Researcher: The target is a phage envelope protein from bacteria.

Target sequence: MFTVEQIKTAHGKVKSGADFPAYIQEIKQMGVTHYEAYVTDGHTDYHGGSDFMVTVPAKYEPLVIADVPNLEVFKSELIAHQQGKTDYLTFIRMCAETGIEKWEICLSQMTCTYFDLAGKVVLVEQIPE

Starting minibinder sequence: SRAERQLRALLWYFFNYDHFLHLQGASPEEEQRAIRKFRKKVRKQKRRVRRARATGVDGGDDQ

Co-folded model of the target and the binder:
Amino acid sequence: MFTVEQIKTAHGKVKSGADFPAYIQEIKQMGVTHYEAYVTDGHTDYHGGSDFMVTVPAKYEPLVIADVPNLEVFKSELIAHQQGKTDYLTFIRMCAETGIEKWEICLSQMTCTYFDLAGKVVLVEQIPE
Amino acid sequence: SRAERQLRALLWYFFNYDHFLHLQGASPEEEQRAIRKFRKKVRKQKRRVRRARATGVDGGDDQ
């Protein structure tokens, strides 16, 4: 079973995006199967087998998530953010405004999936390998 | 193409790294410095994509 401290230690080894594949291998070896980043308050849930889960706690005061997703605006803002045009908190606020509650990284599928408040999939990305 | 796949990986991996900076408590100044370094890499990789497209030799069928 893995701990928040083990997850934080793995994060500390990441010094640029180029370290992501090594990070993925490390958390897979710890037993992580998927993790979820919540737009609402910035907490992150790391899941393992047998319903095991640890939470990295909230980072900011809760945001209101719009009830109806707006895929076209969300996708435009996601693309801009991936190009470095907006900082993290700007991206997070736009996620809330466009109806995104969380995204999930699934390690077996290598997917990043964005969900609305109703738990419905809004967008799926294949993570580059 | 290979250059295009490398650009997509560069962009997605930085998206994830920016989240890690936030989880580690990086200051706004630290995040902006990382973004500036990243944007330099993006400009370089975009030039490689343009050169690969101009030559027509980037096949990308390595599977």

Modeller: All structures and binding outcomes discussed here are computed predictions, not measurements.

Researcher: What does F15V+H22T do to the binder?

Modeller: Binder F15 rests against target H81, Q82, F91 and W103, and binder H22 against target K59, Y60 and Y88. Predicted binding is far weaker, so the starting design remains the reference, the best so far. V15 loses F91 and W103, while T22 keeps only Y88. The smaller side chains probably leave the target's aromatic surface poorly covered, though their effects cannot be separated.

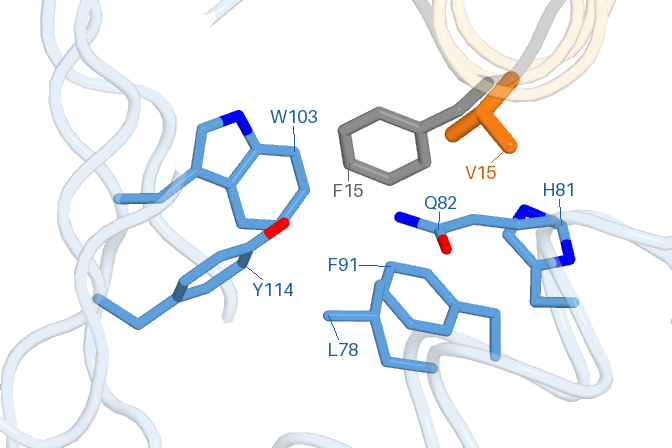
F15V near target H81, Q82, F91 and W103, with the old side chain gray, the new one orange and target residues blue. In every panel, a dashed line is a polar contact in that particular model; the text counts only contacts that most of the models share.

Researcher: What about D18L+Q32R?

Modeller: Binder D18, on helix 1, hydrogen-bonds to the backbone of target Y88, and binder Q32, on helix 2, grazes target D87. The pair ranks better and becomes the reference. L18 only brushes target H81, T86 and Y88, and R32 makes no lasting contact, so new packing hardly explains it. A less negative binder surface near the acidic D87 may help, and either substitution could contribute.

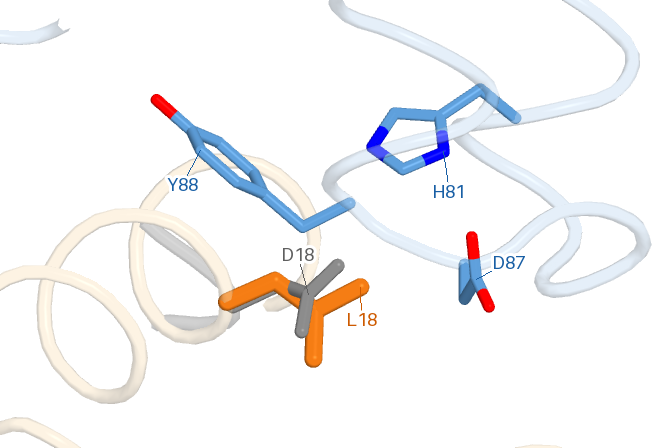
D18L beside target H81, D87 and Y88.

Researcher: How does A9I+G25F fare?

Modeller: Binder A9 lies against target P128, while binder G25 sits in a loop without a stable target contact. Together the substitutions are predicted to diminish binding greatly, and both are dropped. I9 still meets P128 and F25 finds no partner. Elsewhere, binder Y13 loses its packing against P128, and binder W12 its hydrogen bond to target E125. Bulk at position 9 may displace the helix, or the loop may need glycine's flexibility.

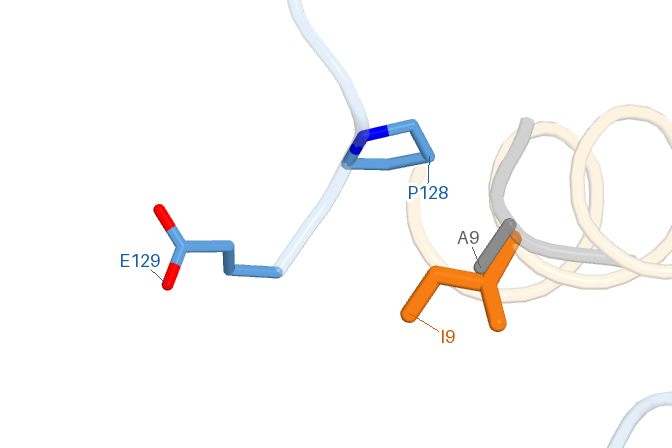
A9I beside target P128 and E129.

Researcher: And E31V?

Modeller: Binder E31, on helix 2, touches target D87 despite their like charges and hydrogen-bonds to the backbone of target Y88. This step ranks far worse, so glutamate stays. V31 has no persistent contact, binder I35 loses target G84 and D87, and binder F38 loses target Q82. The hydrogen bond seems to hold helix 2 against the target, outweighing any repulsion.

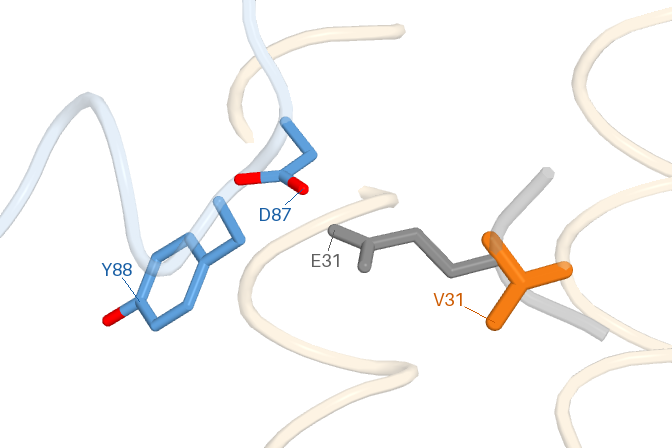
E31V with target D87 and Y88.

Researcher: What happens with W12L?

Modeller: Binder W12, on helix 1, contacts target F20, I105, C112, I127 and P128 and hydrogen-bonds to E125. Predicted binding is stronger with leucine, which joins the reference. L12 keeps only P128, and binder N16 loses its hydrogen bond to target Y35. However, binder Y13 now reaches target I127, binder F15 reaches target Y114, and binder F20 meets the target's own F20. Removing the bulky indole may let those aromatic neighbours settle closer.

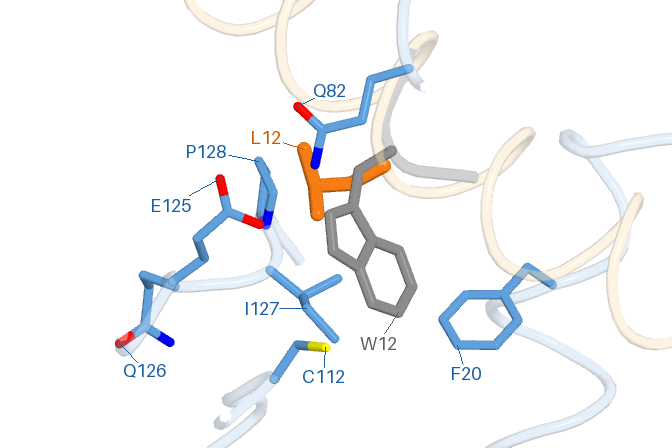
W12L among target F20, C112, E125, I127 and P128.

Researcher: Does R39Q change anything?

Modeller: Binder R39, on helix 2, hydrogen-bonds to the backbone of target Q83 and leans on G84. The ranking is about the same, and the reference keeps arginine. Q39 bonds to the G84 backbone instead, suggesting that another long hydrogen-bond donor can serve here without a charge.

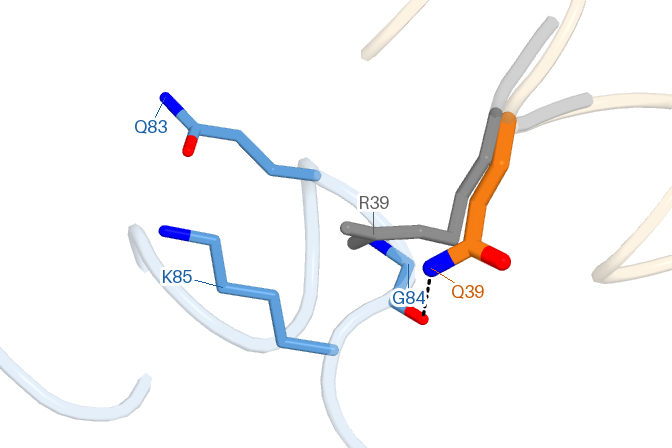
R39Q alongside target Q83, G84 and K85.

Researcher: What does L11F do?

Modeller: Binder L11 sits against target Q82 and Q83. Predicted binding is essentially unchanged, so leucine stays. F11 covers the same glutamines, while binder F15 gains target L78 and binder R39 loses its packing with target G84. This polar patch apparently accepts a larger hydrophobic group without rewarding it.

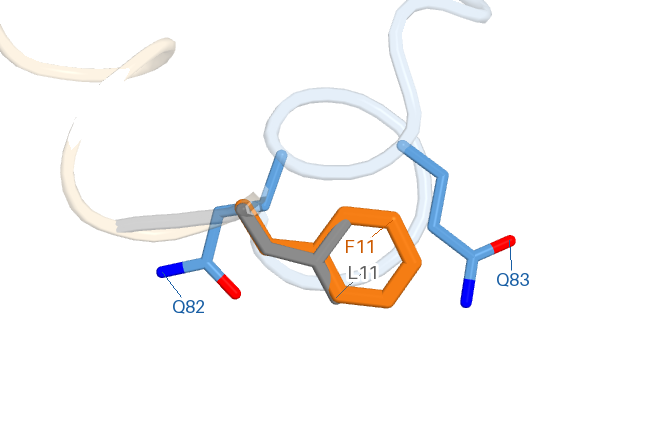
L11F next to target Q82 and Q83.

Researcher: How about H22F?

Modeller: In the current reference, binder H22 touches just target Y88. The variant ranks about level and is not carried forward. F22 spreads across target K59, Y60, Y88 and L89, and the contacts do not explain why that wider coverage brings no advantage.

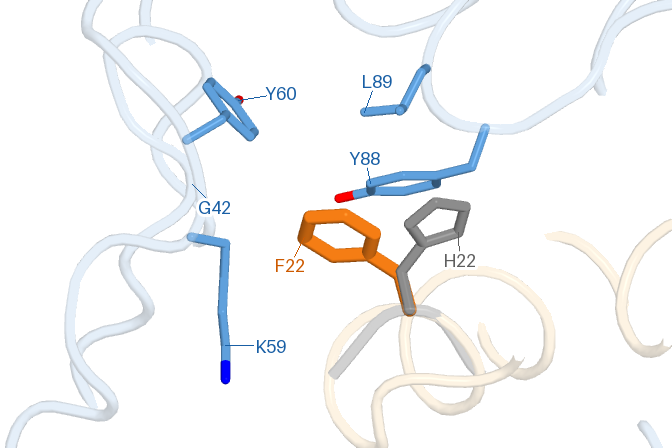
H22F with target K59, Y60, Y88 and L89.

Researcher: What comes of F14Y+F15H?

Modeller: Binder F14 skims target G17, whereas binder F15 nestles among target H81, F91, W103 and Y114. Predicted binding is much weaker, and both phenylalanines stay. Y14 lightly touches target H81, Q82 and G84. H15 still packs against H81, F91 and W103, and hydrogen-bonds to H81 and Y114. Those bonds may not repay the cost of taking a polar ring out of water, although F14Y could share the blame.

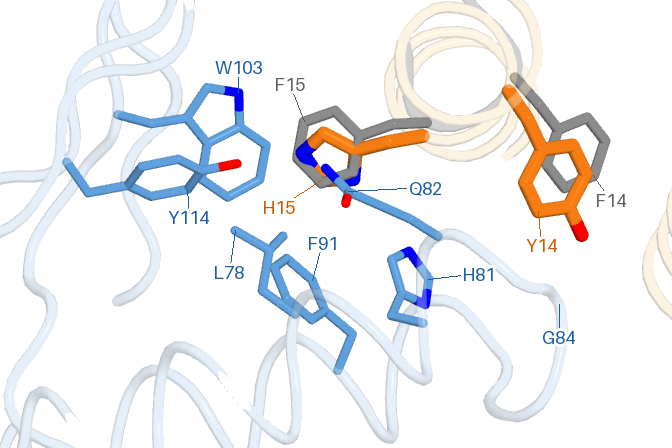
F14Y+F15H amid target H81, Q82, F91, W103 and Y114.

Researcher: And R8K+F38I?

Modeller: Binder R8 forms a salt bridge with target E125 and touches P128, and binder F38 covers target Q82, Q83 and G84. The pair has little effect on predicted binding, leaving the reference as it is. K8 keeps P128 and trades the salt bridge for a hydrogen bond to the backbone of target Q126. I38 only grazes its patch, but binder V42 picks up Q83, so gains may offset losses.

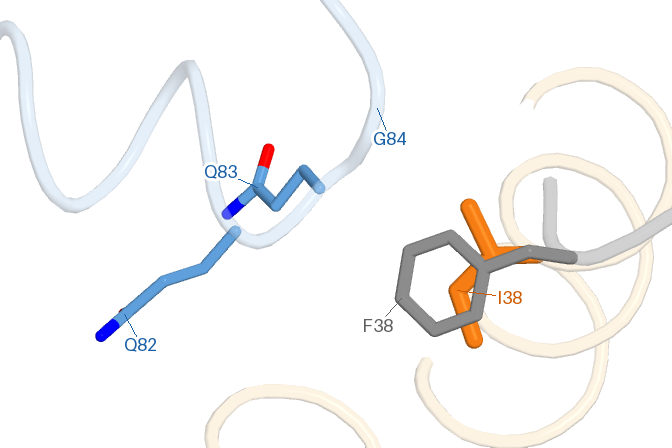
F38I facing target Q82, Q83 and G84.

Researcher: Where does Y13M+H22V rank?

Modeller: Binder Y13 fits against target G17, F20, P21 and I127 and hydrogen-bonds to the P128 backbone, while binder H22 touches target Y88. The pair ranks far worse and is set aside. V22 retains Y88, but M13 loses I127 and the hydrogen bond. That points toward position 13, though this step alone cannot establish it.

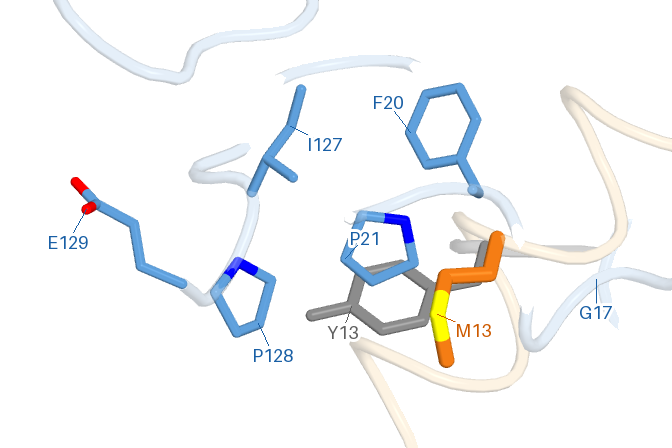
Y13M near target G17, F20, P21, I127 and P128.

Researcher: What about Y13M alone?

Modeller: Binder Y13 starts with those same contacts, bridging the target's helix around F20 and its loop at P128. Even alone, the substitution is predicted to diminish binding sharply, so tyrosine stays. M13 again holds target G17, F20 and P21 but loses I127 and the backbone bond. Tyrosine probably suits the site because its ring packs while its hydroxyl reaches the loop.

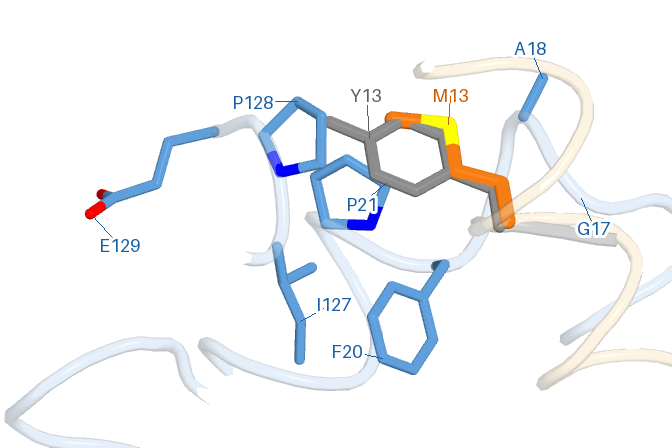
Y13M alone, with target G17, A18, F20, P21, I127 and P128.

Researcher: How does A9W compare?

Modeller: Binder A9 puts its methyl group against target P128. With tryptophan, predicted binding is far weaker, and alanine is retained. W9 still touches P128, but binder Y13 loses target I127, binder Y17 loses target G17, and binder L23 loses target K59. As suspected with A9I, a larger side chain may push helix 1 out of position.

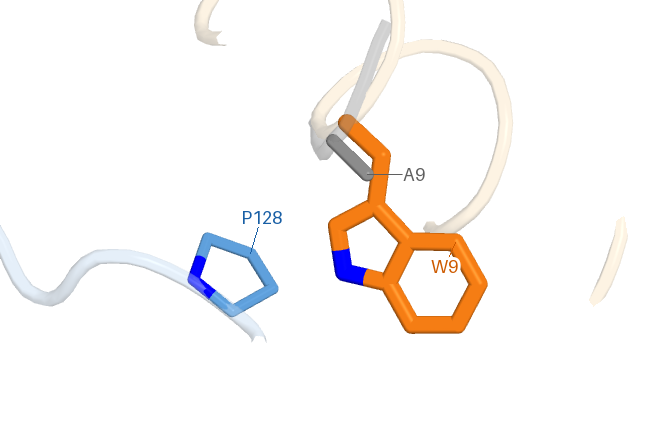
A9W beside target P128.

Researcher: What is the effect of N16E+R39F?

Modeller: Binder N16 touches target F20, and binder R39 engages target G84 and the Q83 backbone. This step ranks worse and is not kept. E16 adds packing with target Y35 and I105 and hydrogen bonds to Y35 and W103, while F39 merely brushes Q83. The cost could come from partly burying a charge at 16, losing the donor at 39, or both.

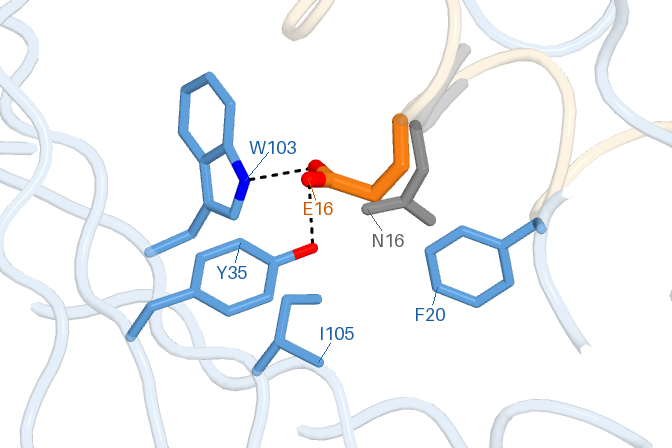
N16E among target F20, Y35, W103 and I105.

Researcher: And L18A?

Modeller: Binder L18 makes only glancing contact with target H81 and Y88. Predicted binding holds about steady, and leucine remains. A18 grazes the same residues, which suggests that the earlier gain from D18L+Q32R owes little to leucine's bulk.

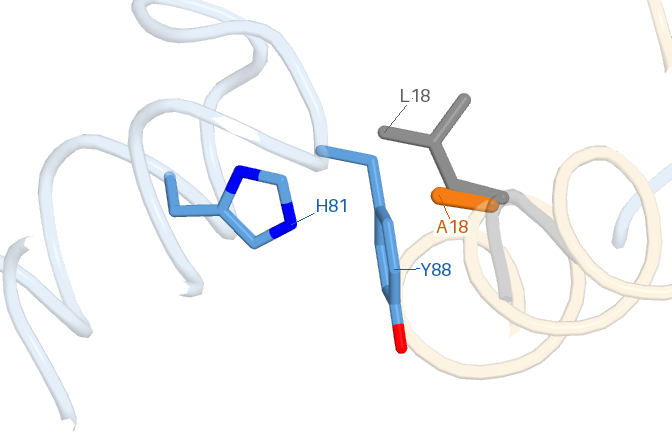
L18A near target H81 and Y88.

Researcher: What does Q24N do?

Modeller: Binder Q24, at the end of helix 1, rests on target H11. The variant ranks much the same, so the reference stands. N24 lightly touches target K8, H11 and G12, and binder N16 regains its hydrogen bond to target Y35. This position appears to tolerate a shorter amide.

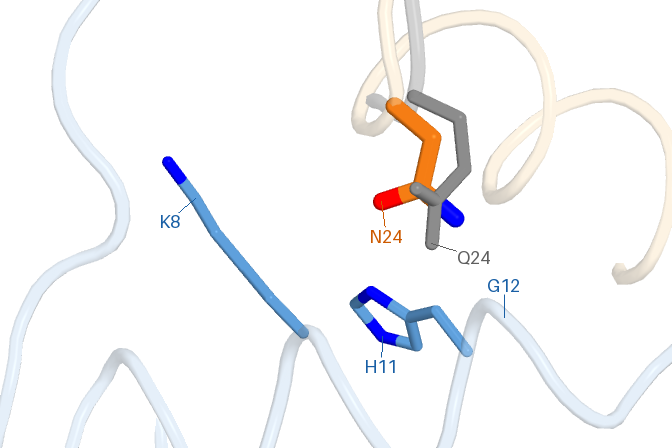
Q24N alongside target K8, H11 and G12.

Researcher: How does R8M+R39Y fare?

Modeller: Binder R8 pairs with target E125 and touches P128, while binder R39 bonds to the target Q83 backbone and touches G84. Predicted binding is much weaker, and both arginines stay. M8 keeps only P128, and Y39 scarcely reaches Q83. The tolerated K8 and Q39 each made a hydrogen bond, so lost polar contacts are a plausible cause, but neither position is isolated.

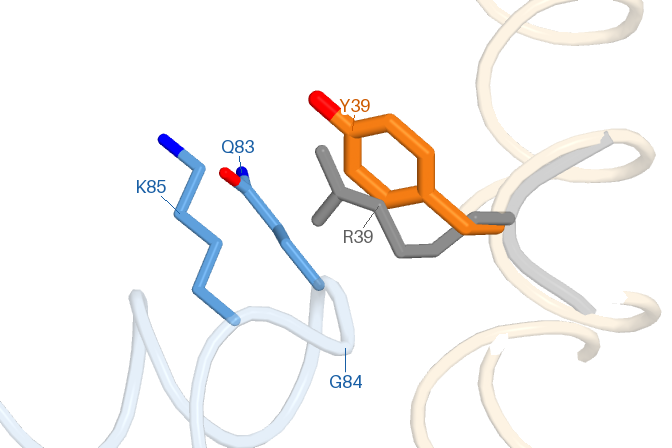
R39Y with target Q83, G84 and K85.

Researcher: What about R5F+F15M?

Modeller: Binder R5 skims target P128, and binder F15 occupies the pocket of target H81, F91, W103 and Y114. The pair ranks about even with the reference and is not adopted. F5 settles onto P128, while M15 loses W103 but adds target L78 and Q82. Long, flexible methionine seems able to fill this pocket, although F5 could be masking a loss.

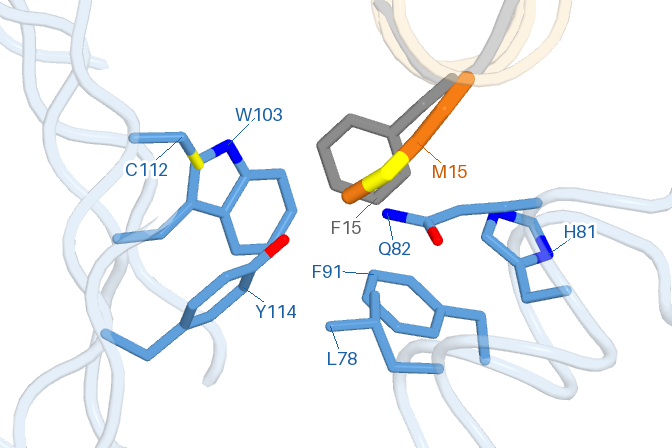
F15M amid target L78, H81, Q82, F91, W103 and Y114.

Researcher: Which design is best overall?

Modeller: The reference carrying W12L+D18L+Q32R, which ranks far better than the start and has a confidently predicted interface.

Its sequence: SRAERQLRALLLYFFNYLHFLHLQGASPEEERRAIRKFRKKVRKQKRRVRRARATGVDGGDDQ

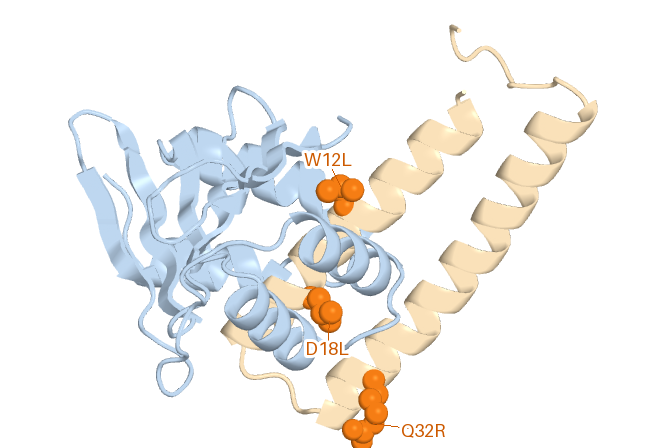
The whole final complex, with the target pale blue, the binder pale orange and the side chains changed by W12L+D18L+Q32R as orange spheres.

Researcher: What does this target want from a binder?

Modeller: The predictions favor a closely seated, largely aromatic face on binder helix 1. Position 13 prefers tyrosine, with both ring and hydroxyl. Position 15 appears to need a sizeable nonpolar side chain, phenylalanine or perhaps methionine, for the pocket around target F91. Beside target P128, modest size is favored, with alanine at 9 and leucine rather than tryptophan at 12. Binder Y17, H19 and F20 also line the interface, though no substitution tests them.

On helix 2, the predictions favor hydrogen bonds to the target's backbone, from glutamate at 31 and probably arginine or glutamine at 39. Paired substitutions also suggest arginine or lysine at 8, and a neutral residue at 18 together with arginine at 32. Positions 11, 22 and 24 allow some variation.

The clearest things to avoid are bulk at 9 and the loss of Y13 or E31. Less certainly, the predictions disfavor small or polar residues at 15 and aromatic ones at 39. Extra contacts at one position appear to matter less than keeping the whole helical face seated against the target.